Researcher: The target is the cytochrome b5 heme-binding domain of human neudesin: VRLFTEEELARYGGEEEDQPIYLAVKGVVFDVTSGKEFYGRGAPYNALTGKDSTRGVAKMSLDPADLTHDTTGLTAKELEALDEVF

The starting binder is this nanobody: QVQLQESGGGLVQPGGSLRLSCAASGFFSMLDALSWVRQAPGEGREWVSSISAREGITYYADSVKGRFTIARDNVKNTLYLLMDSLKSDDTAVYYCAKSRLLSLSLDDIRYWGQGTQVTVSS

Computed backbone of the complex, before any changes:
Amino acid sequence: VRLFTEEELARYGGEEEDQPIYLAVKGVVFDVTSGKEFYGRGAPYNALTGKDSTRGVAKMSLDPADLTHDTTGLTAKELEALDEVF
Amino acid sequence: QVQLQESGGGLVQPGGSLRLSCAASGFFSMLDALSWVRQAPGEGREWVSSISAREGITYYADSVKGRFTIARDNVKNTLYLLMDSLKSDDTAVYYCAKSRLLSLSLDDIRYWGQGTQVTVSS
Repeated sequence: VRLFTEEELARYGGEEEDQPIYLAVKGVVFDVTSGKEFYGRGAPYNALTGKDSTRGVAKMSLDPADLTHDTTGLTAKELEALDEVF
Repeated sequence: QVQLQESGGGLVQPGGSLRLSCAASGFFSMLDALSWVRQAPGEGREWVSSISAREGITYYADSVKGRFTIARDNVKNTLYLLMDSLKSDDTAVYYCAKSRLLSLSLDDIRYWGQGTQVTVSS
């Protein structure tokens, strides 16, 4: 199992066309390169990539304050939404 | 649980049109994509079109681009595929599907409907 530091993961935020695109949820890194129309540079969900975006996914939010792994204050329904990723 | 049920298939002449419906239930996250996938007799499954569950962003396979339109009615929780200019090559069972991570890959489909038959024949 490869562990990514925040710095390493940030390299895979869709800025370079010949690099994979990664995002993390609940600490698990997913390769989302097949979805570059959603995740690539300039695409609607690019903000989630290159980082652990657990909170944003749970809250269905792209607000900069929600682009973090922090699950403080999430409701049971919001936490349940994360299950669909796995 | 997510449940998907297709309808609207049938027999149509080349050049004709059909509208498929997929009644959906269950919870959908922001990273869910709803898809149409088809399987012609004796062939593997082929991705046709997808729409993102929250933003409504659409994508199409090259073989159907310009002829098919995917749409979603969030109030009725219903996915549609409007098929125009149908060809014999479009004959297949059409499945409604939900995938994770906004993936267009069949490997990331978590839920499948039972399918509805579309036959394009003179």

How does it sit?

Modeller: All structures and binding outcomes here are computed, not measured. Numbering runs sequentially along each chain, without an antibody scheme. In the binder's CDR1, Met30 and Leu31 rest against target Tyr45 and Val57. CDR2 covers target Phe38, Pro44 and Tyr45. In CDR3, Leu101 and Leu102 lie around target Tyr39, while Lys98 pairs with target Glu84. Each round is compared with the template, the best design so far.

Researcher: Does S29N+M30L+L104R weaken or strengthen binding?

Modeller: It strengthens predicted binding and becomes the template. Binder Asn29 hydrogen-bonds to the backbone of target Ala81. Binder Leu30 reaches target Leu48 and uses its backbone to bond with target Tyr45 and Val57. Binder Arg104 forms a salt bridge with target Glu37, which leucine only grazed. Any of these could contribute.

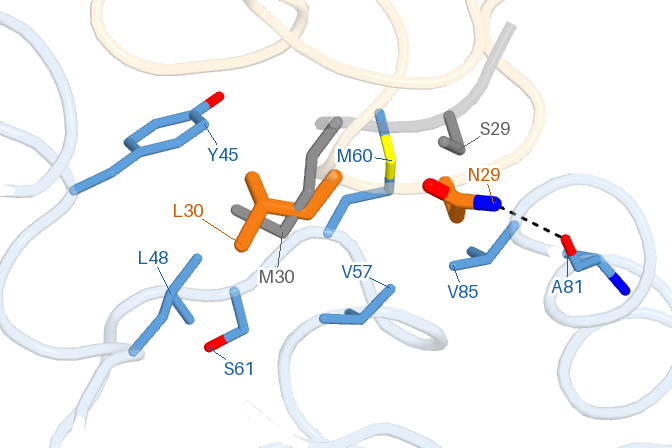
M30L and S29N, with old side chains gray and new ones orange, near target Tyr45, Leu48, Val57 and Ala81 in blue. Each close-up shows one of several predicted models, with close polar atoms joined by dashes; the description keeps to bonds found in a majority of the models.

Researcher: Would N29S+I57V+R104L hurt how this binder sticks?

Modeller: Yes, it's predicted to hurt, so the template stays. Binder Ser29 loses the bond to target Ala81, Leu104 cannot pair with target Glu37, and the shorter binder Val57 misses target Tyr45. The lost polar contacts may explain the decline.

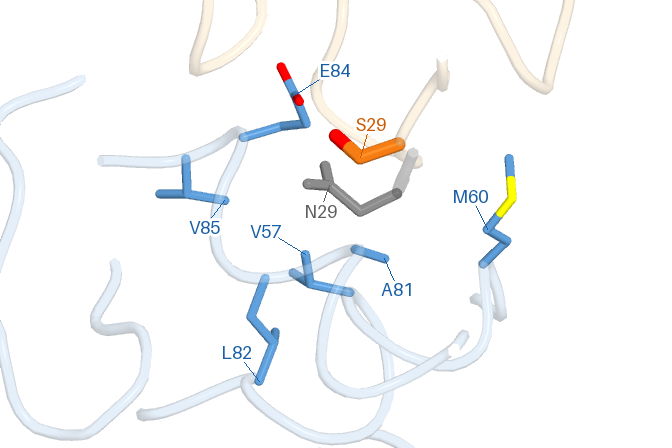
N29S near target Val57, Ala81 and Glu84.

Researcher: Does the N29S+R54K variant bind less or more avidly than the template?

Modeller: About equally in the predictions, and it isn't kept. The binder gives up hydrogen bonds to the backbones of target Ala81 and Met60, while its Lys98 gains a salt bridge with target Glu84, perhaps compensating.

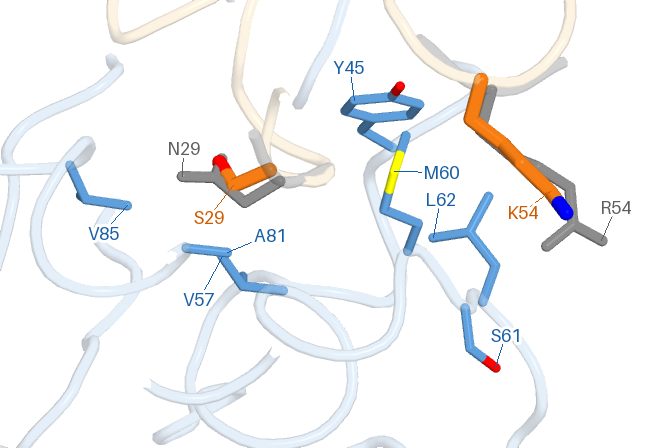
N29S and R54K near target Tyr45, Met60 and Ala81.

Researcher: Does F28K+R104K+R110F help or hurt?

Modeller: It hurts predicted binding. Binder Lys28 adds a salt bridge to target Glu84, Lys104 preserves the one to target Glu37, and Phe110 loses only glancing contacts. Binder Arg54 also loses its bond to target Met60, but the contacts offer no clear explanation.

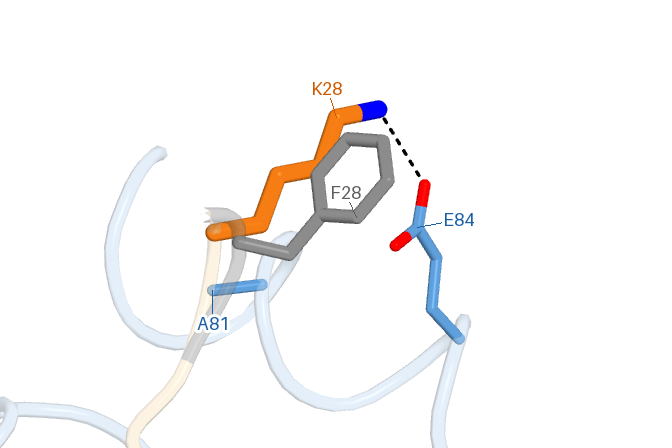
F28K beside target Ala81 and Glu84.

Researcher: Does N29T+L30Y weaken or strengthen binding?

Modeller: It greatly weakens modelled binding. Binder Thr29 lacks the bond to target Ala81. Binder Tyr30 bonds to the backbone of target Met60 but loses leucine's backbone bonds to target Tyr45 and Val57. The ring may be too bulky to seat the loop, though neither change is isolated.

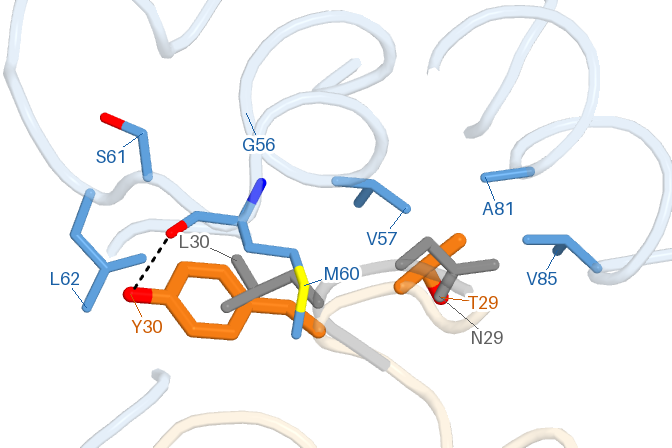
L30Y and N29T near target Val57, Met60, Leu62 and Ala81.

Researcher: Would I57V+Y111K hurt binding?

Modeller: No, it's predicted to have no real effect, and the template stands. Binder Val57 touches only target Pro44, and Lys111 loses tyrosine's hydrogen bond to target Glu84. New contacts from binder Phe27 along that target helix may offset this.

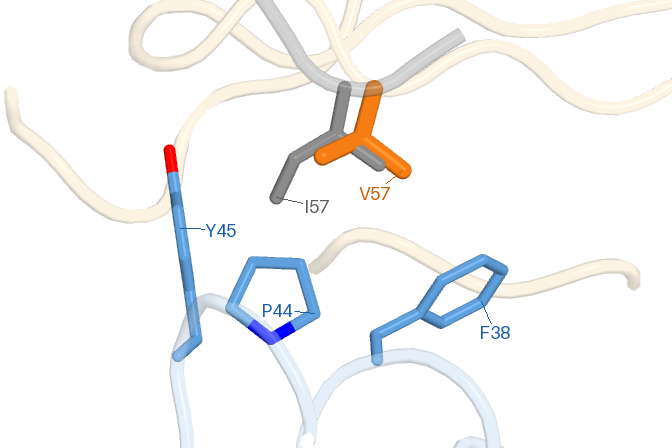
I57V beside target Phe38, Pro44 and Tyr45.

Researcher: Is binding less or more avid with N29Y+S52F+Y59W?

Modeller: Predicted binding is about the same, so none carries forward. Binder Phe52 and Trp59 lie against target Phe38, while Tyr29 loses the bond to target Ala81 and binder Leu30 leaves target Leu48. Gains and losses may cancel.

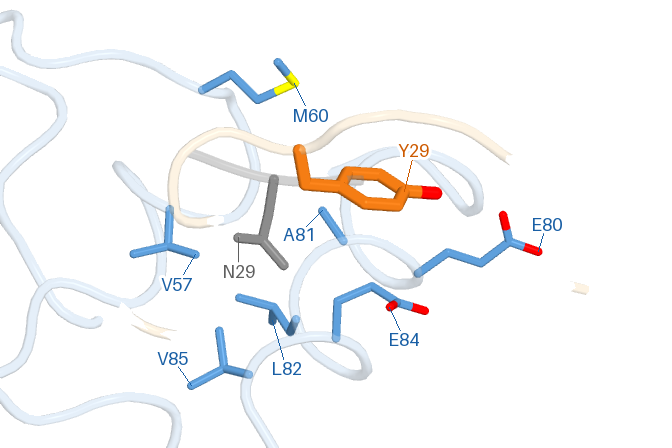
N29Y near target Val57, Ala81 and Glu84.

Researcher: Does F28H+L102A help or hurt?

Modeller: It's expected to hurt. Binder His28 touches target Glu84 as phenylalanine did. Binder Ala102 gains a backbone bond to target Tyr39 but no longer packs against it or target Tyr45, suggesting alanine is too small for this aromatic patch.

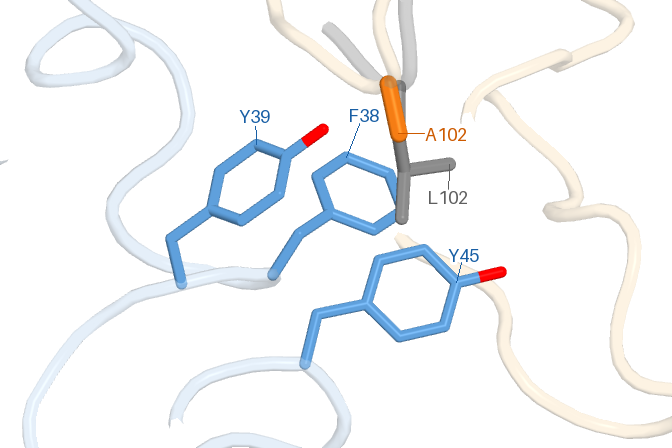
L102A beside target Phe38, Tyr39 and Tyr45.

Researcher: Does R54K+E55G+I57V weaken or strengthen binding?

Modeller: It strengthens computed binding and becomes the template. Binder Lys54 retains the bond to target Met60, Gly55 gives up target Leu62, and binder Val57 gives up target Tyr45. Meanwhile, binder Phe27 settles onto target Lys77, Glu80 and Ala81. Glycine may relax the loop, but the local contacts don't explain the gain.

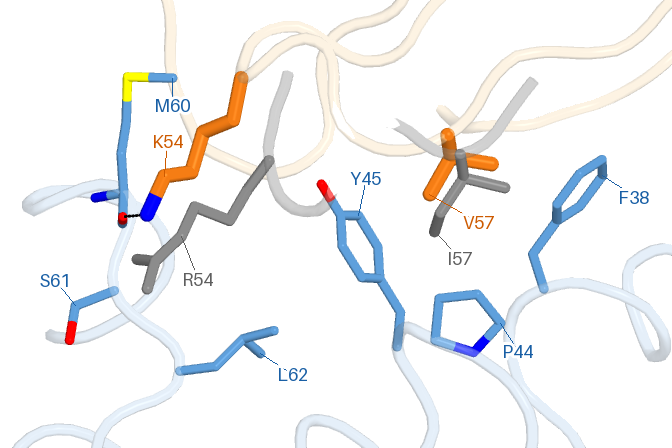
I57V and R54K near target Phe38, Pro44, Tyr45 and Met60.

Researcher: Would F27Y+L31F+Y111H hurt how it sticks?

Modeller: Yes, according to the predictions. Binder Tyr27 hydrogen-bonds to target Lys77 but leaves target Glu80 and Ala81, while His111 keeps the bond to target Glu84. Binder Phe31 additionally reaches target Val25, Tyr45 and Leu48, so touching more residues need not mean a better fit. Crowding is one possible reason.

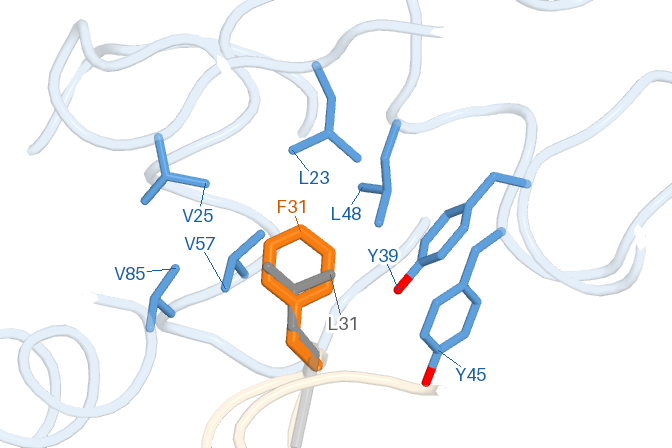
L31F among target Leu23, Val25, Tyr45 and Leu48.

Researcher: Does N29T+L102I bind less or more avidly than the template?

Modeller: Less avidly, as modelled. Binder Ile102 retains leucine's aromatic neighbours, whereas Thr29 loses the bond to target Ala81, and adjacent Leu30 loses its bond to target Tyr45. That points tentatively to CDR1.

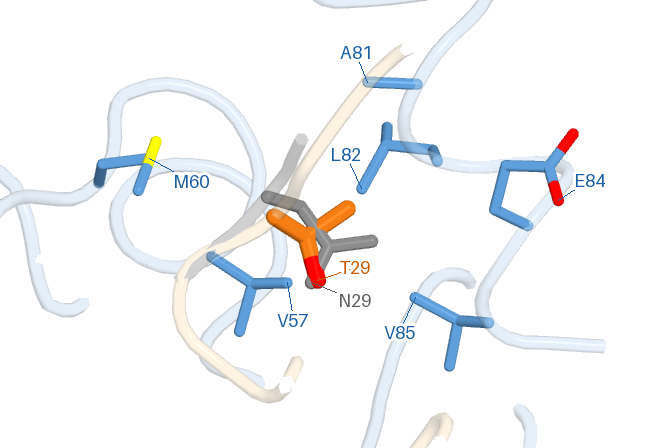
N29T near target Val57, Ala81 and Val85.

Researcher: Does F28Y+R100I+L101Y help or hurt?

Modeller: It's predicted to hurt badly. The replaced binder residues only brush the target in the template, yet the variant cannot be placed reliably. They may support the loops' shape, but contacts cannot settle that.

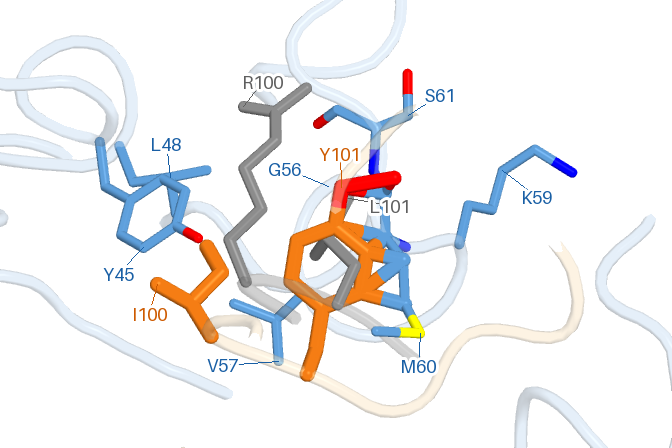
L101Y and R100I, with the old binder overlaid on the new pose, near target Tyr45, Val57 and Met60.

Researcher: Does A53F+K54I+V57M weaken or strengthen binding?

Modeller: It weakens predicted binding. Binder Phe53 and Ile54 touch target Met60, but isoleucine cannot supply lysine's hydrogen bond. Binder Met57 trades target Phe38 for Tyr45. Either loss could matter.

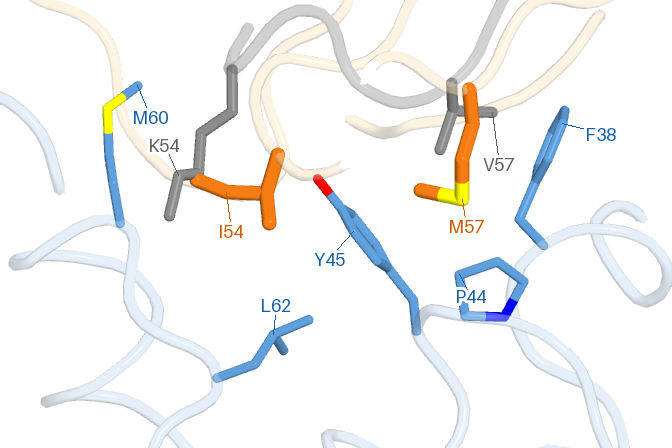
V57M and K54I near target Phe38, Tyr45 and Met60.

Researcher: Would N29S+L30M+V57I hurt binding?

Modeller: Yes, it's expected to. Binder Ile57 regains target Tyr45, but Ser29 loses the bond to target Ala81 and Met30 misses target Leu48. Branched leucine may fill that hydrophobic site better than methionine.

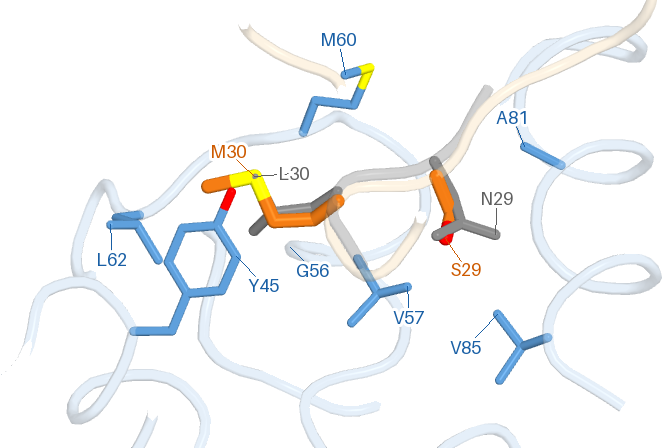
L30M and N29S near target Tyr45, Val57, Met60 and Ala81.

Researcher: Does the K54D+G56R variant bind less or more avidly?

Modeller: More avidly in the predictions, making it the template. Binder Asp54 exchanges lysine's bond to target Met60 for one to target Tyr45, which binder Ser52 now bonds to as well. Where glycine had no lasting contact, binder Arg56 lies against target Tyr45 and Leu62. Enclosing that tyrosine, which offers both a ring and a hydroxyl, plausibly explains the pair's benefit.

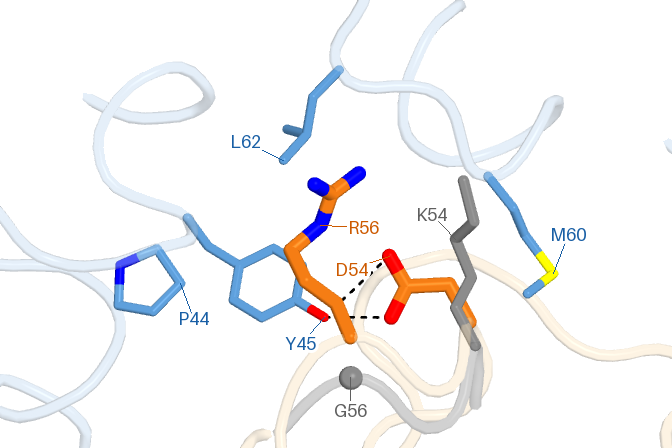
K54D and G56R near target Tyr45, Met60 and Leu62.

Researcher: Does N29I+L30V+Y59V help or hurt?

Modeller: It severely hurts predicted binding and leaves no trustworthy pose to read contacts from. Binder Ile29 lacks asparagine's bonding amide, and the smaller valines might underfill the sites at target Leu48 and Phe38.

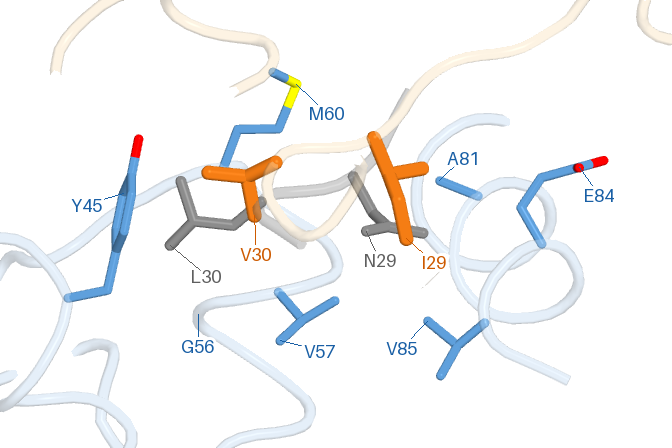
L30V and N29I near target Tyr45, Val57 and Ala81.

Researcher: Which design is best overall?

Modeller: The one carrying S29N+M30L+R54D+E55G+G56R+I57V+L104R. It has a confidently modelled interface and is predicted to bind far better than the start: QVQLQESGGGLVQPGGSLRLSCAASGFFNLLDALSWVRQAPGEGREWVSSISADGRVTYYADSVKGRFTIARDNVKNTLYLLMDSLKSDDTAVYYCAKSRLLSRSLDDIRYWGQGTQVTVSS

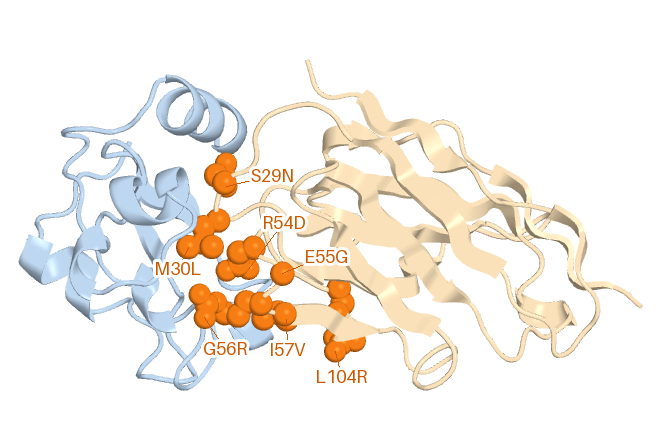
The whole final complex, with the target pale blue, the binder pale orange and side chains differing from the start as orange spheres.

Researcher: What does this target want from a binder?

Modeller: The predictions favor a snug hydrophobic centre edged with polar contacts, though grouped changes leave individual credit uncertain. They favor leucines at binder positions 30 and 31, around target Val57, and at 102, against target Phe38, Tyr39 and Tyr45. Around these, they favor binder Asn29 bonding to target Ala81, although some variants hold steady without it, and a positive side chain at 104 facing target Glu37. In CDR2, they favor small hydrogen-bonding Ser52 and Asp54 with long Arg56 around target Tyr45, alongside flexible Gly55.

They disfavor combinations that put aromatic rings at binder positions 30 or 31, shrink Leu30 or Leu102, place threonine or isoleucine at 29, or replace Arg100 and Leu101 together.